# Tuning a minibinder against a ferredoxin-like protein

The target is a ferredoxin-like protein from Pseudomonadota.

Target sequence: MNKPVLAPYKRHAIMCCGKSCGENLPLLNYLKKRVAEAGLIMGDPDAVRVNRAGCLGVCCEGPIMVVHPEGVWYCHLDEAGIDRIVNEHFRGGKVVESLAFHQAE

Starting binder sequence: GGEEEEEEEEELEGLRRRMRRLERNVIRHKEENGEESLVSEADVLIIELAAKRISKAKNLREAQELANYAMMMLDPDVDWAAIANQ

Predicted starting complex, target first:
């Protein structure tokens, strides 16, 4: 059986961009741009996949984003928050606690 | 062995050509459509970086991984196959 090939990646960031979550497409594109500019893309051991979801089941205090494998859920995101997450979490390995409201076990 | 290596090299060059064509087509698409395009600046940047890295890939596997990463980052609501084939 032939199976899809996925490039290696370290983290998967999923942002809620559904109608109920504020339709956060501009912010998603900002995140993608910053991840690319930081070199956290294909070929990097710390590569970050960035995707959107229609609804992540948290329909308040948006914009909402979850980052795996850590299971960290961020809220109230804006461009400044994205900058901190890229620099401190994705590159620095340190969760941005002031923006986090939950972390999976 | 040599027959397999020749097939891999042809496939690698084919992937490089397809990525360069996509890059040229996407840039032209943005120039022609401006603000009305569904293609974002982030999409253009990702494609430019991918095409550059694929051109320097050491083997087919590396090039395929780079292409797969780029495709998963691109906006799924855009018809990338249509742009690639213009």
């Amino acid at each position: 059986m032939n199976k899809p090939v996925l490039a290696p990646y370290k983290r998967h960031a999923i942002m809620c961009c559904g109608k109920s979550c504020g339709e956060n497409l501009p912010l998603l594109n900002y995140l993608k741009k910053r991840v690319a500019e930081a070199g956290l893309i294909m070929g990097d051991p710390d590569a970050v996949r960035v995707n959107r979801a229609g609804c992540l089941g948290v329909c308040c205090e948006g914009p909402i984003m979850v980052v795996h494998p850590e299971g960290v859920w961020y809220c109230h995101l804006d461009e400044a928050g994205i900058d901190r997450i890229v620099n401190e979490h994705f590159r620095g390995g340190k969760v941005v606690e002031s923006l986090a409201f939950h972390q999976a076990e | 062995g040599g027959e397999e290596e020749e097939e891999e090299e042809e496939e690698l060059e084919g992937l490089r050509r397809r990525m360069r064509r996509l890059e040229r087509n996407v840039i032209r698409h943005k120039e022609e459509n401006g603000e009305e395009s569904l293609v974002s600046e982030a999409d253009v940047l990702i494609i430019e970086l991918a095409a550059k890295r694929i051109s320097k890939a050491k083997n087919l596997r590396e090039a395929q991984e780079l292409a797969n990463y780029a495709m998963m980052m691109l906006d799924p609501d855009v018809d990338w196959a249509a742009i690639a084939n213009q």

Every structure and every change in binding described here is a computed prediction, not a measurement.

## Round 1: L45M+Y69V

The starting design is the first reference. On its helix 2, Leu45 rests against target Ala36. On helix 3, Tyr69 contacts target Ala7, Ile41 and Met42 and hydrogen-bonds to the backbone of Val48.

Predicted binding is reduced, and the mutations are dropped. The binder can no longer be placed reliably on the target. Valine may be too small to replace the ring, but the two effects cannot be separated.

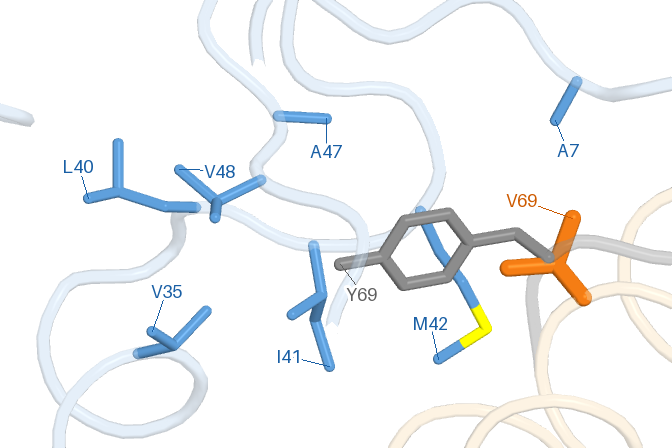
Y69V, with the old side chain gray, the new one orange, and target residues including Ala7, Ile41, Met42 and Val48 blue. The close-ups each come from a single predicted structure, whose polar contacts are dashed; the text counts only contacts that most of the models share.

## Round 2: E65Q

Binder Glu65, on helix 3, lies against target Ala7. Glutamine keeps its shape and removes its charge.

Predicted binding is essentially unchanged, so the reference stays. Gln65 only grazes Ala7, while binder Tyr69 picks up target Ala47. The charge here seems to matter little.

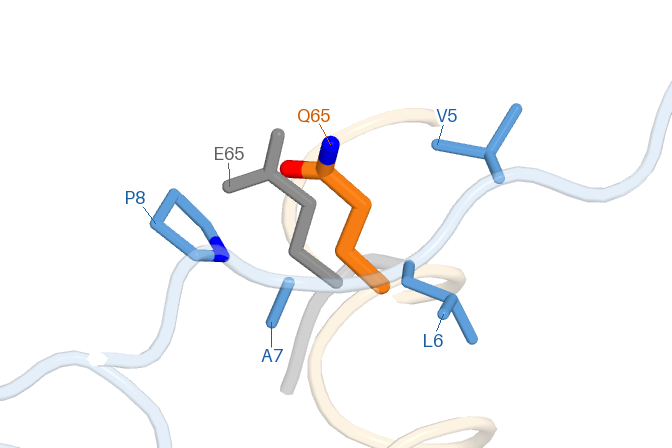
E65Q beside target Val5, Leu6, Ala7 and Pro8.

## Round 3: R53F+M73Y

Binder Arg53, on helix 2, contacts target Ile41 and Met42 and hydrogen-bonds to the latter's backbone. Binder Met73, on helix 3, touches target Arg49 and Val50, and its backbone hydrogen-bonds to target Lys32.

The pair scores about level with the reference and is not kept. Phe53 meets target Met42 and Gly43. Tyr73 contacts target Lys32, Val35, Ile41 and Val50 and hydrogen-bonds to the backbones of Val48 and Val50. However, the binder shifts, and its Asn68 and Tyr69 lose their hydrogen bonds, so gains and losses may cancel.

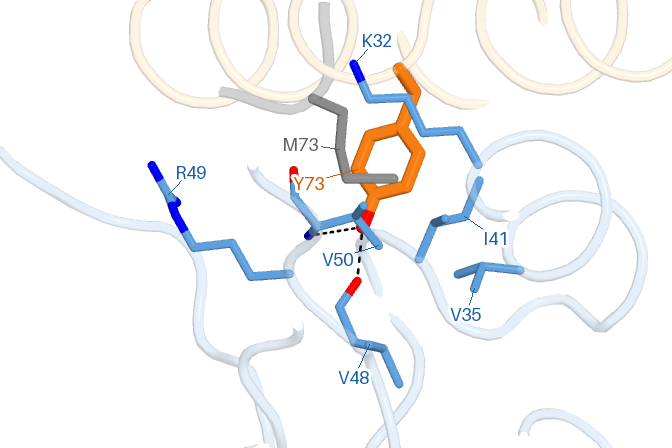
M73Y among target Lys32, Val35, Ile41, Val48, Arg49 and Val50.

## Round 4: N68E

Binder Asn68, on helix 3, hydrogen-bonds to the backbone of target Val5. Glutamate is one carbon longer and negatively charged.

Predicted affinity increases greatly, and N68E enters the reference. Glu68 lies along target Val5 and Leu6, hydrogen-bonds to the backbone of Ala7 and forms a salt bridge with Arg49. Binder Arg61 also gains target Val5, and binder Tyr69 gains target Val48. The likely advantage is that one carboxylate engages both a target loop and a positive charge on a nearby strand.

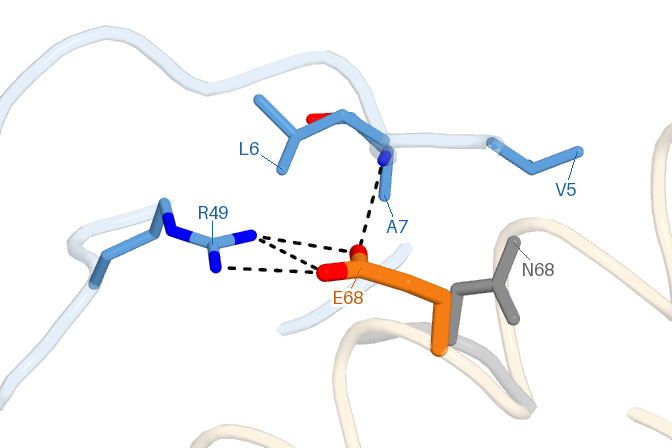
N68E with target Val5, Leu6, Ala7 and Arg49.

## Round 5: V44I

Binder Val44 sits on helix 2 and makes no lasting contact with the target.

The mutation leaves predicted binding about the same and is set aside. Ile44 makes no lasting contact either, so its extra carbon presumably has no target surface to cover. A new contact between binder Gln64 and target Val5 brings no evident benefit.

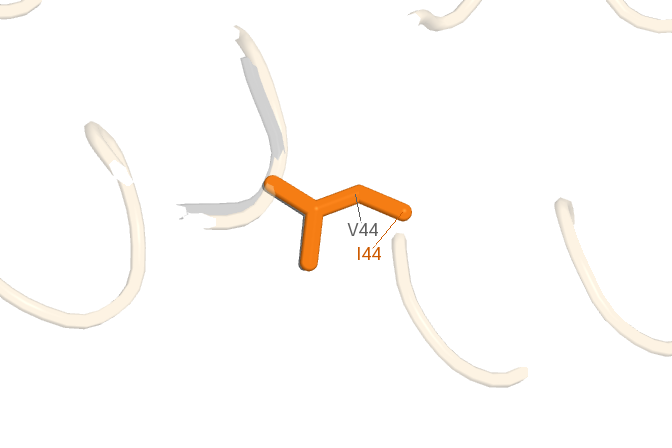
V44I, with no target residue near enough to be drawn.

## Round 6: L45R+Y69E

Binder Leu45 touches target Ala36. In the current reference, binder Tyr69 contacts target Ile41, Met42, Val48 and Arg49 and hydrogen-bonds to the backbones of Leu40 and Val48.

This variant scores far below the reference and is discarded. No dependable bound arrangement emerges. Placing charges against largely nonpolar surfaces is probably costly, though either mutation could be responsible.

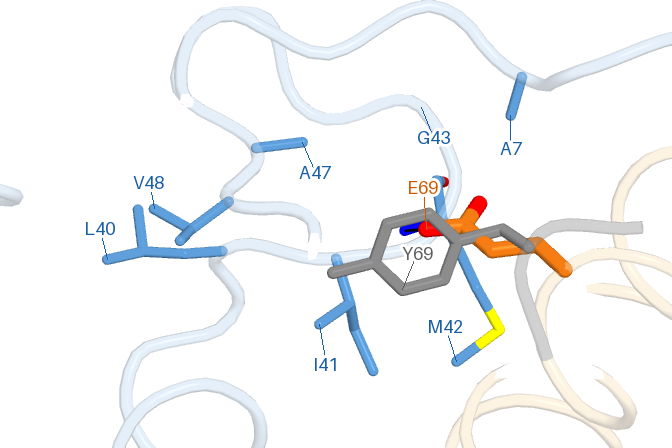
Y69E near target Ala7, Leu40, Ile41, Met42 and Val48.

## Round 7: Q64W+Y69L

Binder Gln64, on helix 3, just brushes target Val5, while binder Tyr69 occupies the patch around target Ile41, Met42 and Val48.

Together the mutations are predicted to weaken binding sharply, and the reference stands. The binder's position becomes uncertain. Leucine is nonpolar but may not substitute for a flat ring, or the bulky tryptophan may interfere at the edge of the site.

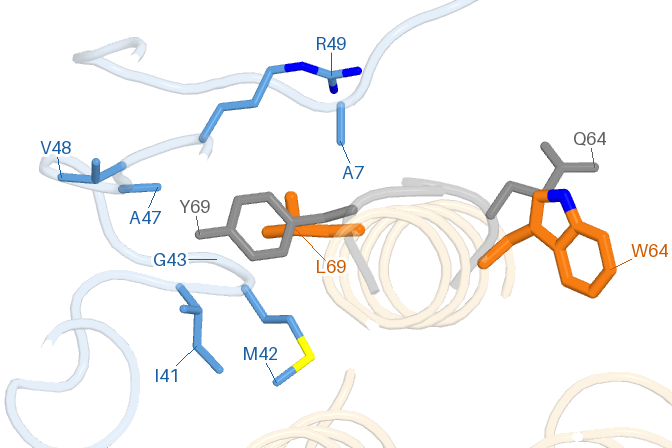
Q64W+Y69L with target residues including Ala7, Ile41, Met42 and Arg49.

## Round 8: E68Y

Binder Glu68 touches target Val5 and Leu6 and links the Ala7 backbone to Arg49. Tyrosine substitutes a neutral aromatic ring.

Predicted affinity decreases steeply, so glutamate stays. The modelled complex is too uncertain to supply new contacts. Tyrosine cannot form the salt bridge, which plausibly accounts for much of the loss.

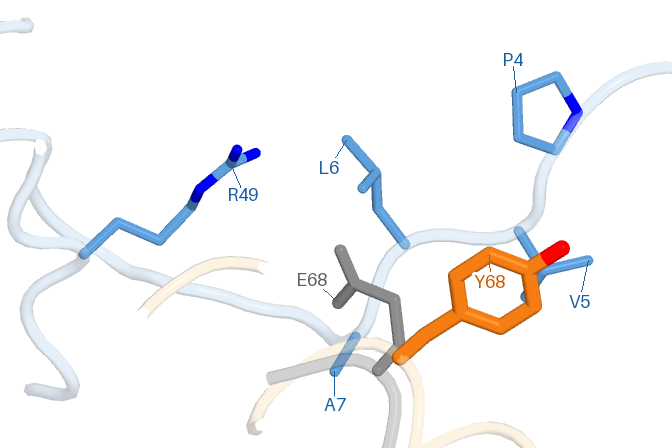
E68Y beside target Pro4, Val5, Leu6, Ala7 and Arg49.

## Round 9: M73W

Binder Met73 lies against target Lys32, Arg49 and Val50, with a hydrogen bond from its backbone to Lys32.

The tryptophan variant scores below the reference and is dropped. Trp73 contacts target Ala7, Ile41, Met42, Ala47, Val48 and Arg49, largely the patch used by binder Tyr69. The binder shifts, and its Arg53, Arg61 and Glu65 each give up a contact. Since tyrosine was tolerated here alongside R53F, the trouble may be the larger ring's intrusion into that patch.

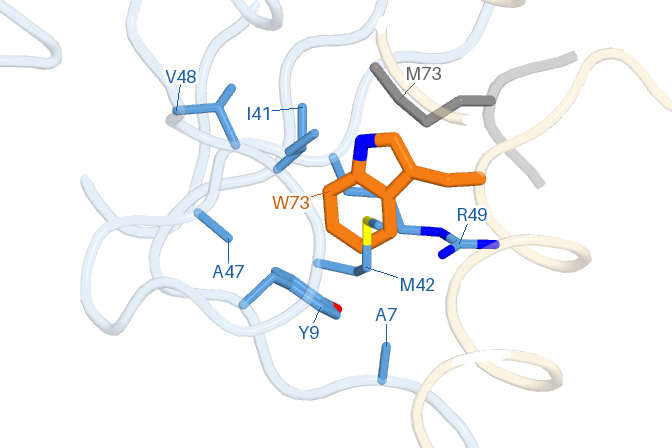
M73W with target residues including Ala7, Ile41, Met42, Val48 and Arg49.

## Round 10: E68W+Y69F

Binder Glu68 bonds to target Ala7 and Arg49, and its neighbour Tyr69 hydrogen-bonds to the backbones of target Leu40 and Val48.

Predicted binding is reduced, and the pair is not adopted. Trp68 retains only the contact with target Val5. Phe69 loses the hydrogen bonds but sits among target Ala7, Ile41, Met42, Ala47 and Arg49. The missing carboxylate is a likely cause, although this round alone cannot assign the loss.

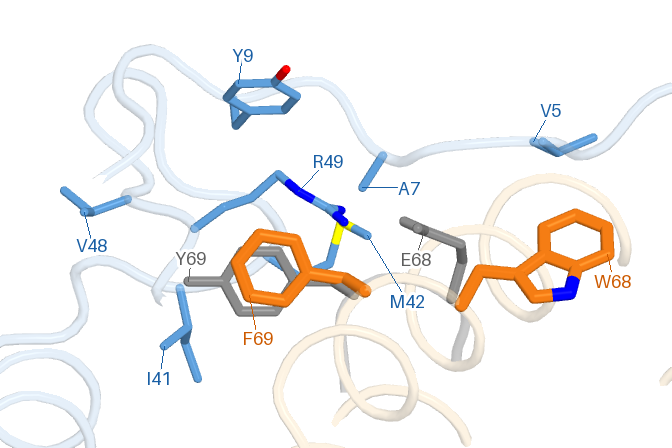
E68W+Y69F near target Val5, Ala7, Ile41, Met42 and Arg49.

## Round 11: L45V+L49F

Both binder leucines lie on helix 2 and touch target Ala36, and Leu49 also reaches target Ile41.

Predicted affinity decreases, so both leucines remain. Val45 hardly reaches Ala36, and Phe49 keeps only Ile41. Binder Ser40 and Tyr69 lose contacts too. Poorer coverage of the small alanine, which needs a partner with enough reach, may explain the result.

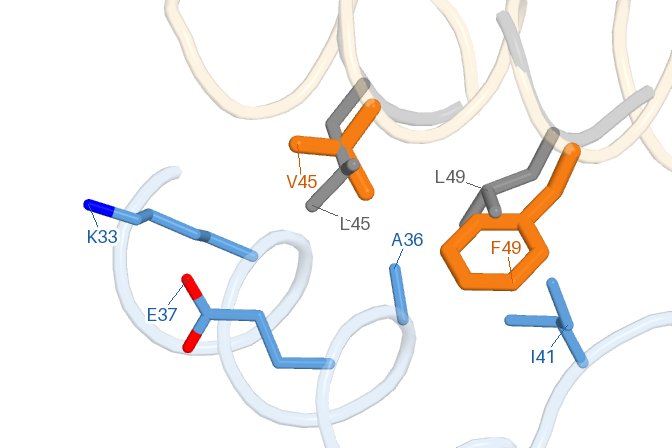
L45V+L49F facing target Lys33, Ala36, Glu37 and Ile41.

## Round 12: D75M

Binder Asp75, in the loop after helix 3, forms a salt bridge with target Arg52.

There is no appreciable change in predicted binding, and the reference is retained. Met75 makes only glancing contact with target Leu25, Asn29, Lys32 and Arg52. This salt bridge appears dispensable, perhaps because binder Asp77 can pair with the same arginine.

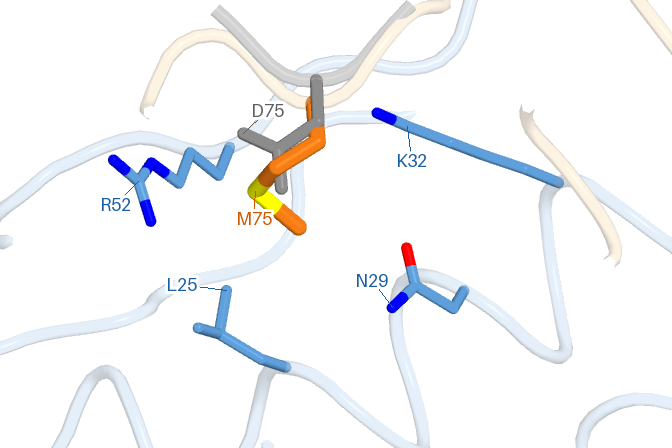
D75M with target Leu25, Asn29, Lys32 and Arg52.

## Round 13: R61L+M72L

On binder helix 3, Arg61 touches target Val5 and Met72 rests against target Arg49.

The double mutant scores far below the reference and is discarded. Leu61 has no persistent target contact, while Leu72 still meets Arg49. Binder Glu68 loses its contact with target Leu6 and its hydrogen bond to Ala7, suggesting that part of the cost is indirect.

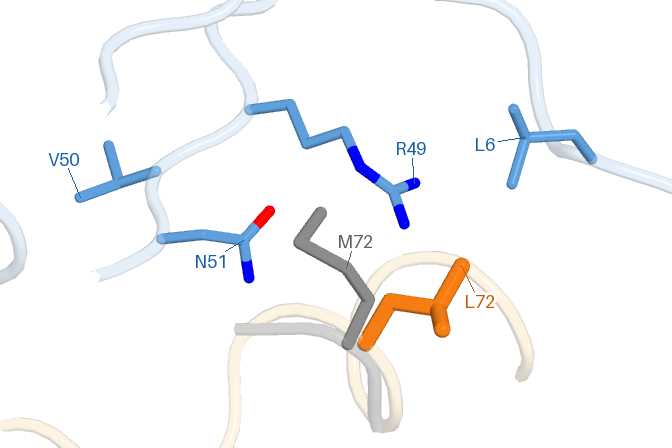
M72L, one of the two mutations, beside target Leu6, Arg49, Val50 and Asn51.

## Round 14: M72L

Binder Met72, against target Arg49, now changes alone.

Predicted binding is again greatly reduced, so methionine stays. Leu72 only skims target Leu6, Arg49 and Asn51, and binder Glu68 loses the same interactions as before. M72L is thus sufficient for a large loss. A branched side chain may fit poorly where slender, flexible methionine lies along the arginine.

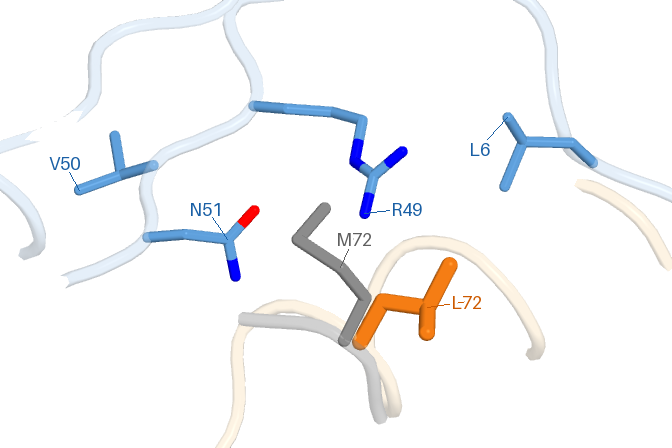
M72L alone, with target Leu6, Arg49, Val50 and Asn51.

## Round 15: Y69F

Binder Tyr69 contacts target Ile41, Met42, Val48 and Arg49 and hydrogen-bonds to the Leu40 and Val48 backbones. The mutation removes only its hydroxyl.

Predicted binding is improved, and Y69F joins N68E in the reference. Phe69 keeps the ring's contacts and adds target Ala7 and Ala47. Binder Asp43 and Ile46 engage target Lys32, while some other contacts lapse. The patch seems to prefer a wholly nonpolar ring, perhaps because the hydrogen bonds do not repay the cost of removing a hydroxyl from water. This also points to E68W as the liability in round 10.

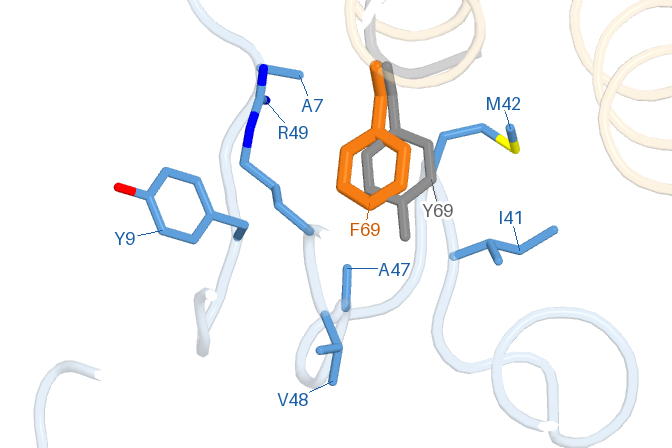
Y69F among target Ala7, Tyr9, Ile41, Met42, Ala47, Val48 and Arg49.

## Round 16: E68N

Binder Glu68 touches target Leu6 and bonds to Ala7 and Arg49. The mutation restores the starting residue, now beside Phe69.

The reversal is predicted to weaken binding greatly and is not kept. Asn68 offers only its original hydrogen bond to the backbone of target Val5. As with tyrosine and tryptophan, the likely deficit is a negative group able to reach Arg49.

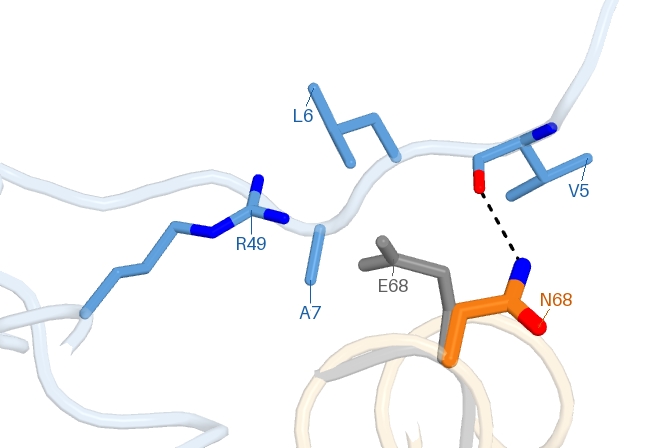
E68N beside target Val5, Leu6, Ala7 and Arg49.

## Round 17: M72I

Binder Met72 contacts target Arg49, and its backbone hydrogen-bonds to target Asn51.

Predicted affinity decreases sharply, leaving the reference in place. Ile72 preserves both interactions, so the local contacts do not explain the loss. Farther away, binder Ala42, Asp43 and Ile46 lose contacts with target Asn29 or Lys32. As with leucine, branching may alter how the binder settles.

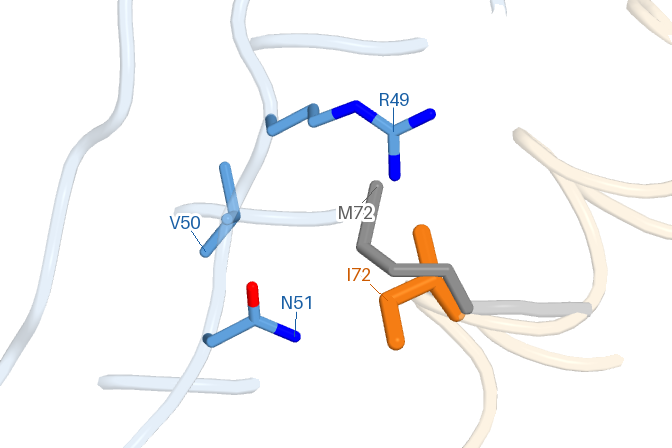
M72I with target Arg49, Val50 and Asn51.

## Round 18: A42E+R53L

Binder Ala42, on helix 2, sits close against target Asn29, Lys32 and Lys33. Binder Arg53 contacts target Ile41 and Met42, hydrogen-bonding to the Met42 backbone.

The variant scores far below the reference and is dropped. It has no reliable modelled placement. Despite the nearby lysines, glutamate may be too large for the space alanine occupies, but R53L could also contribute.

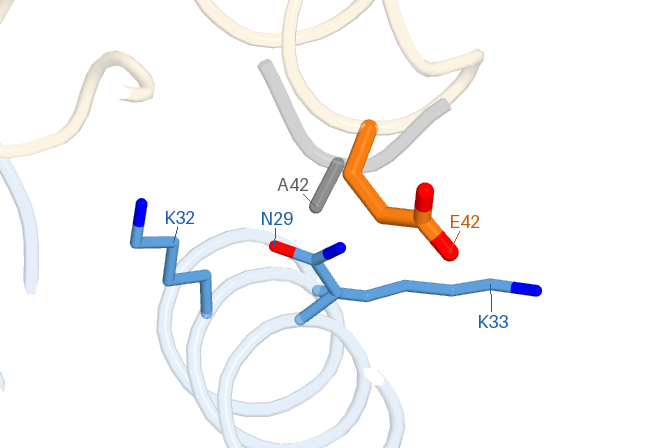
A42E facing target Asn29, Lys32 and Lys33.

## Round 19: R53K+D75N

Binder Arg53 engages target Ile41 and Met42, and binder Asp75 pairs with target Arg52. The first mutation keeps a charge and the second removes one.

Predicted affinity increases, and both mutations enter the reference. Lys53 touches only Met42, without the hydrogen bond, and Asn75 lightly brushes target Lys32 and Arg52. Binder Glu41 regains a salt bridge with target Lys33 and binder Met73 regains target Arg49, while binder Asp43 and Ile46 let go of target Lys32. These exchanges do not clearly explain the gain, and neither mutation can be credited alone.

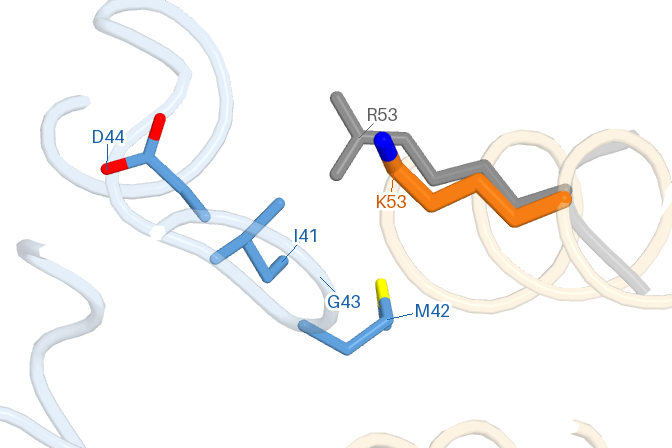
R53K beside target Ile41, Met42, Gly43 and Asp44.

## What this target wants from a binder

The best design is that of round 19, carrying R53K+N68E+Y69F+D75N. It scores far above the start, and its interface is predicted with confidence.

Final binder sequence: GGEEEEEEEEELEGLRRRMRRLERNVIRHKEENGEESLVSEADVLIIELAAKKISKAKNLREAQELAEFAMMMLNPDVDWAAIANQ

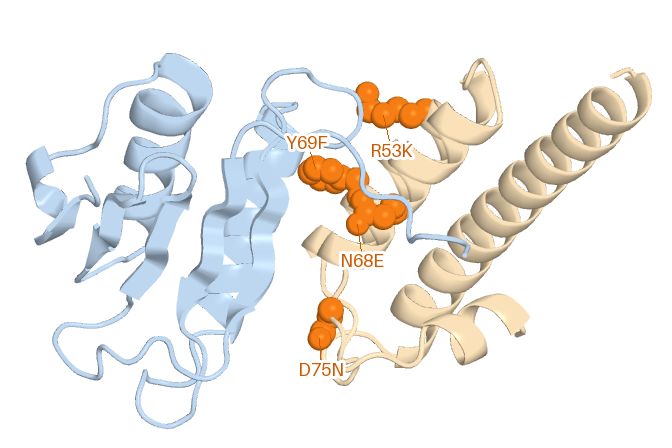
The final complex, with the target pale blue, the binder pale orange and side chains that differ from the start as orange spheres.

The predictions favor an interface centred on binder helix 3. Position 68 does best with glutamate, which links the backbone of target Ala7 to Arg49. Position 69 does best with phenylalanine, against the nonpolar patch around target Ile41, Met42 and Val48. Methionine is preferred at 72, along target Arg49, and serves well at 73, where tyrosine is tolerated together with R53F.

On binder helix 2, the predictions support keeping a small Ala42 against the target helix and leucines at 45 and 49 over target Ala36, although this evidence comes from paired mutations. Binder Lys53 and Asn75 are favored as a pair. Conservative changes at 44 and 65 make little predicted difference, as does replacing the salt-bridging Asp75 with methionine.

The predictions disfavor asparagine or aromatic residues at binder position 68, branched side chains at 72 and tryptophan at 73. Every variant lacking a ring at 69 also has reduced predicted binding, though each carries a second mutation.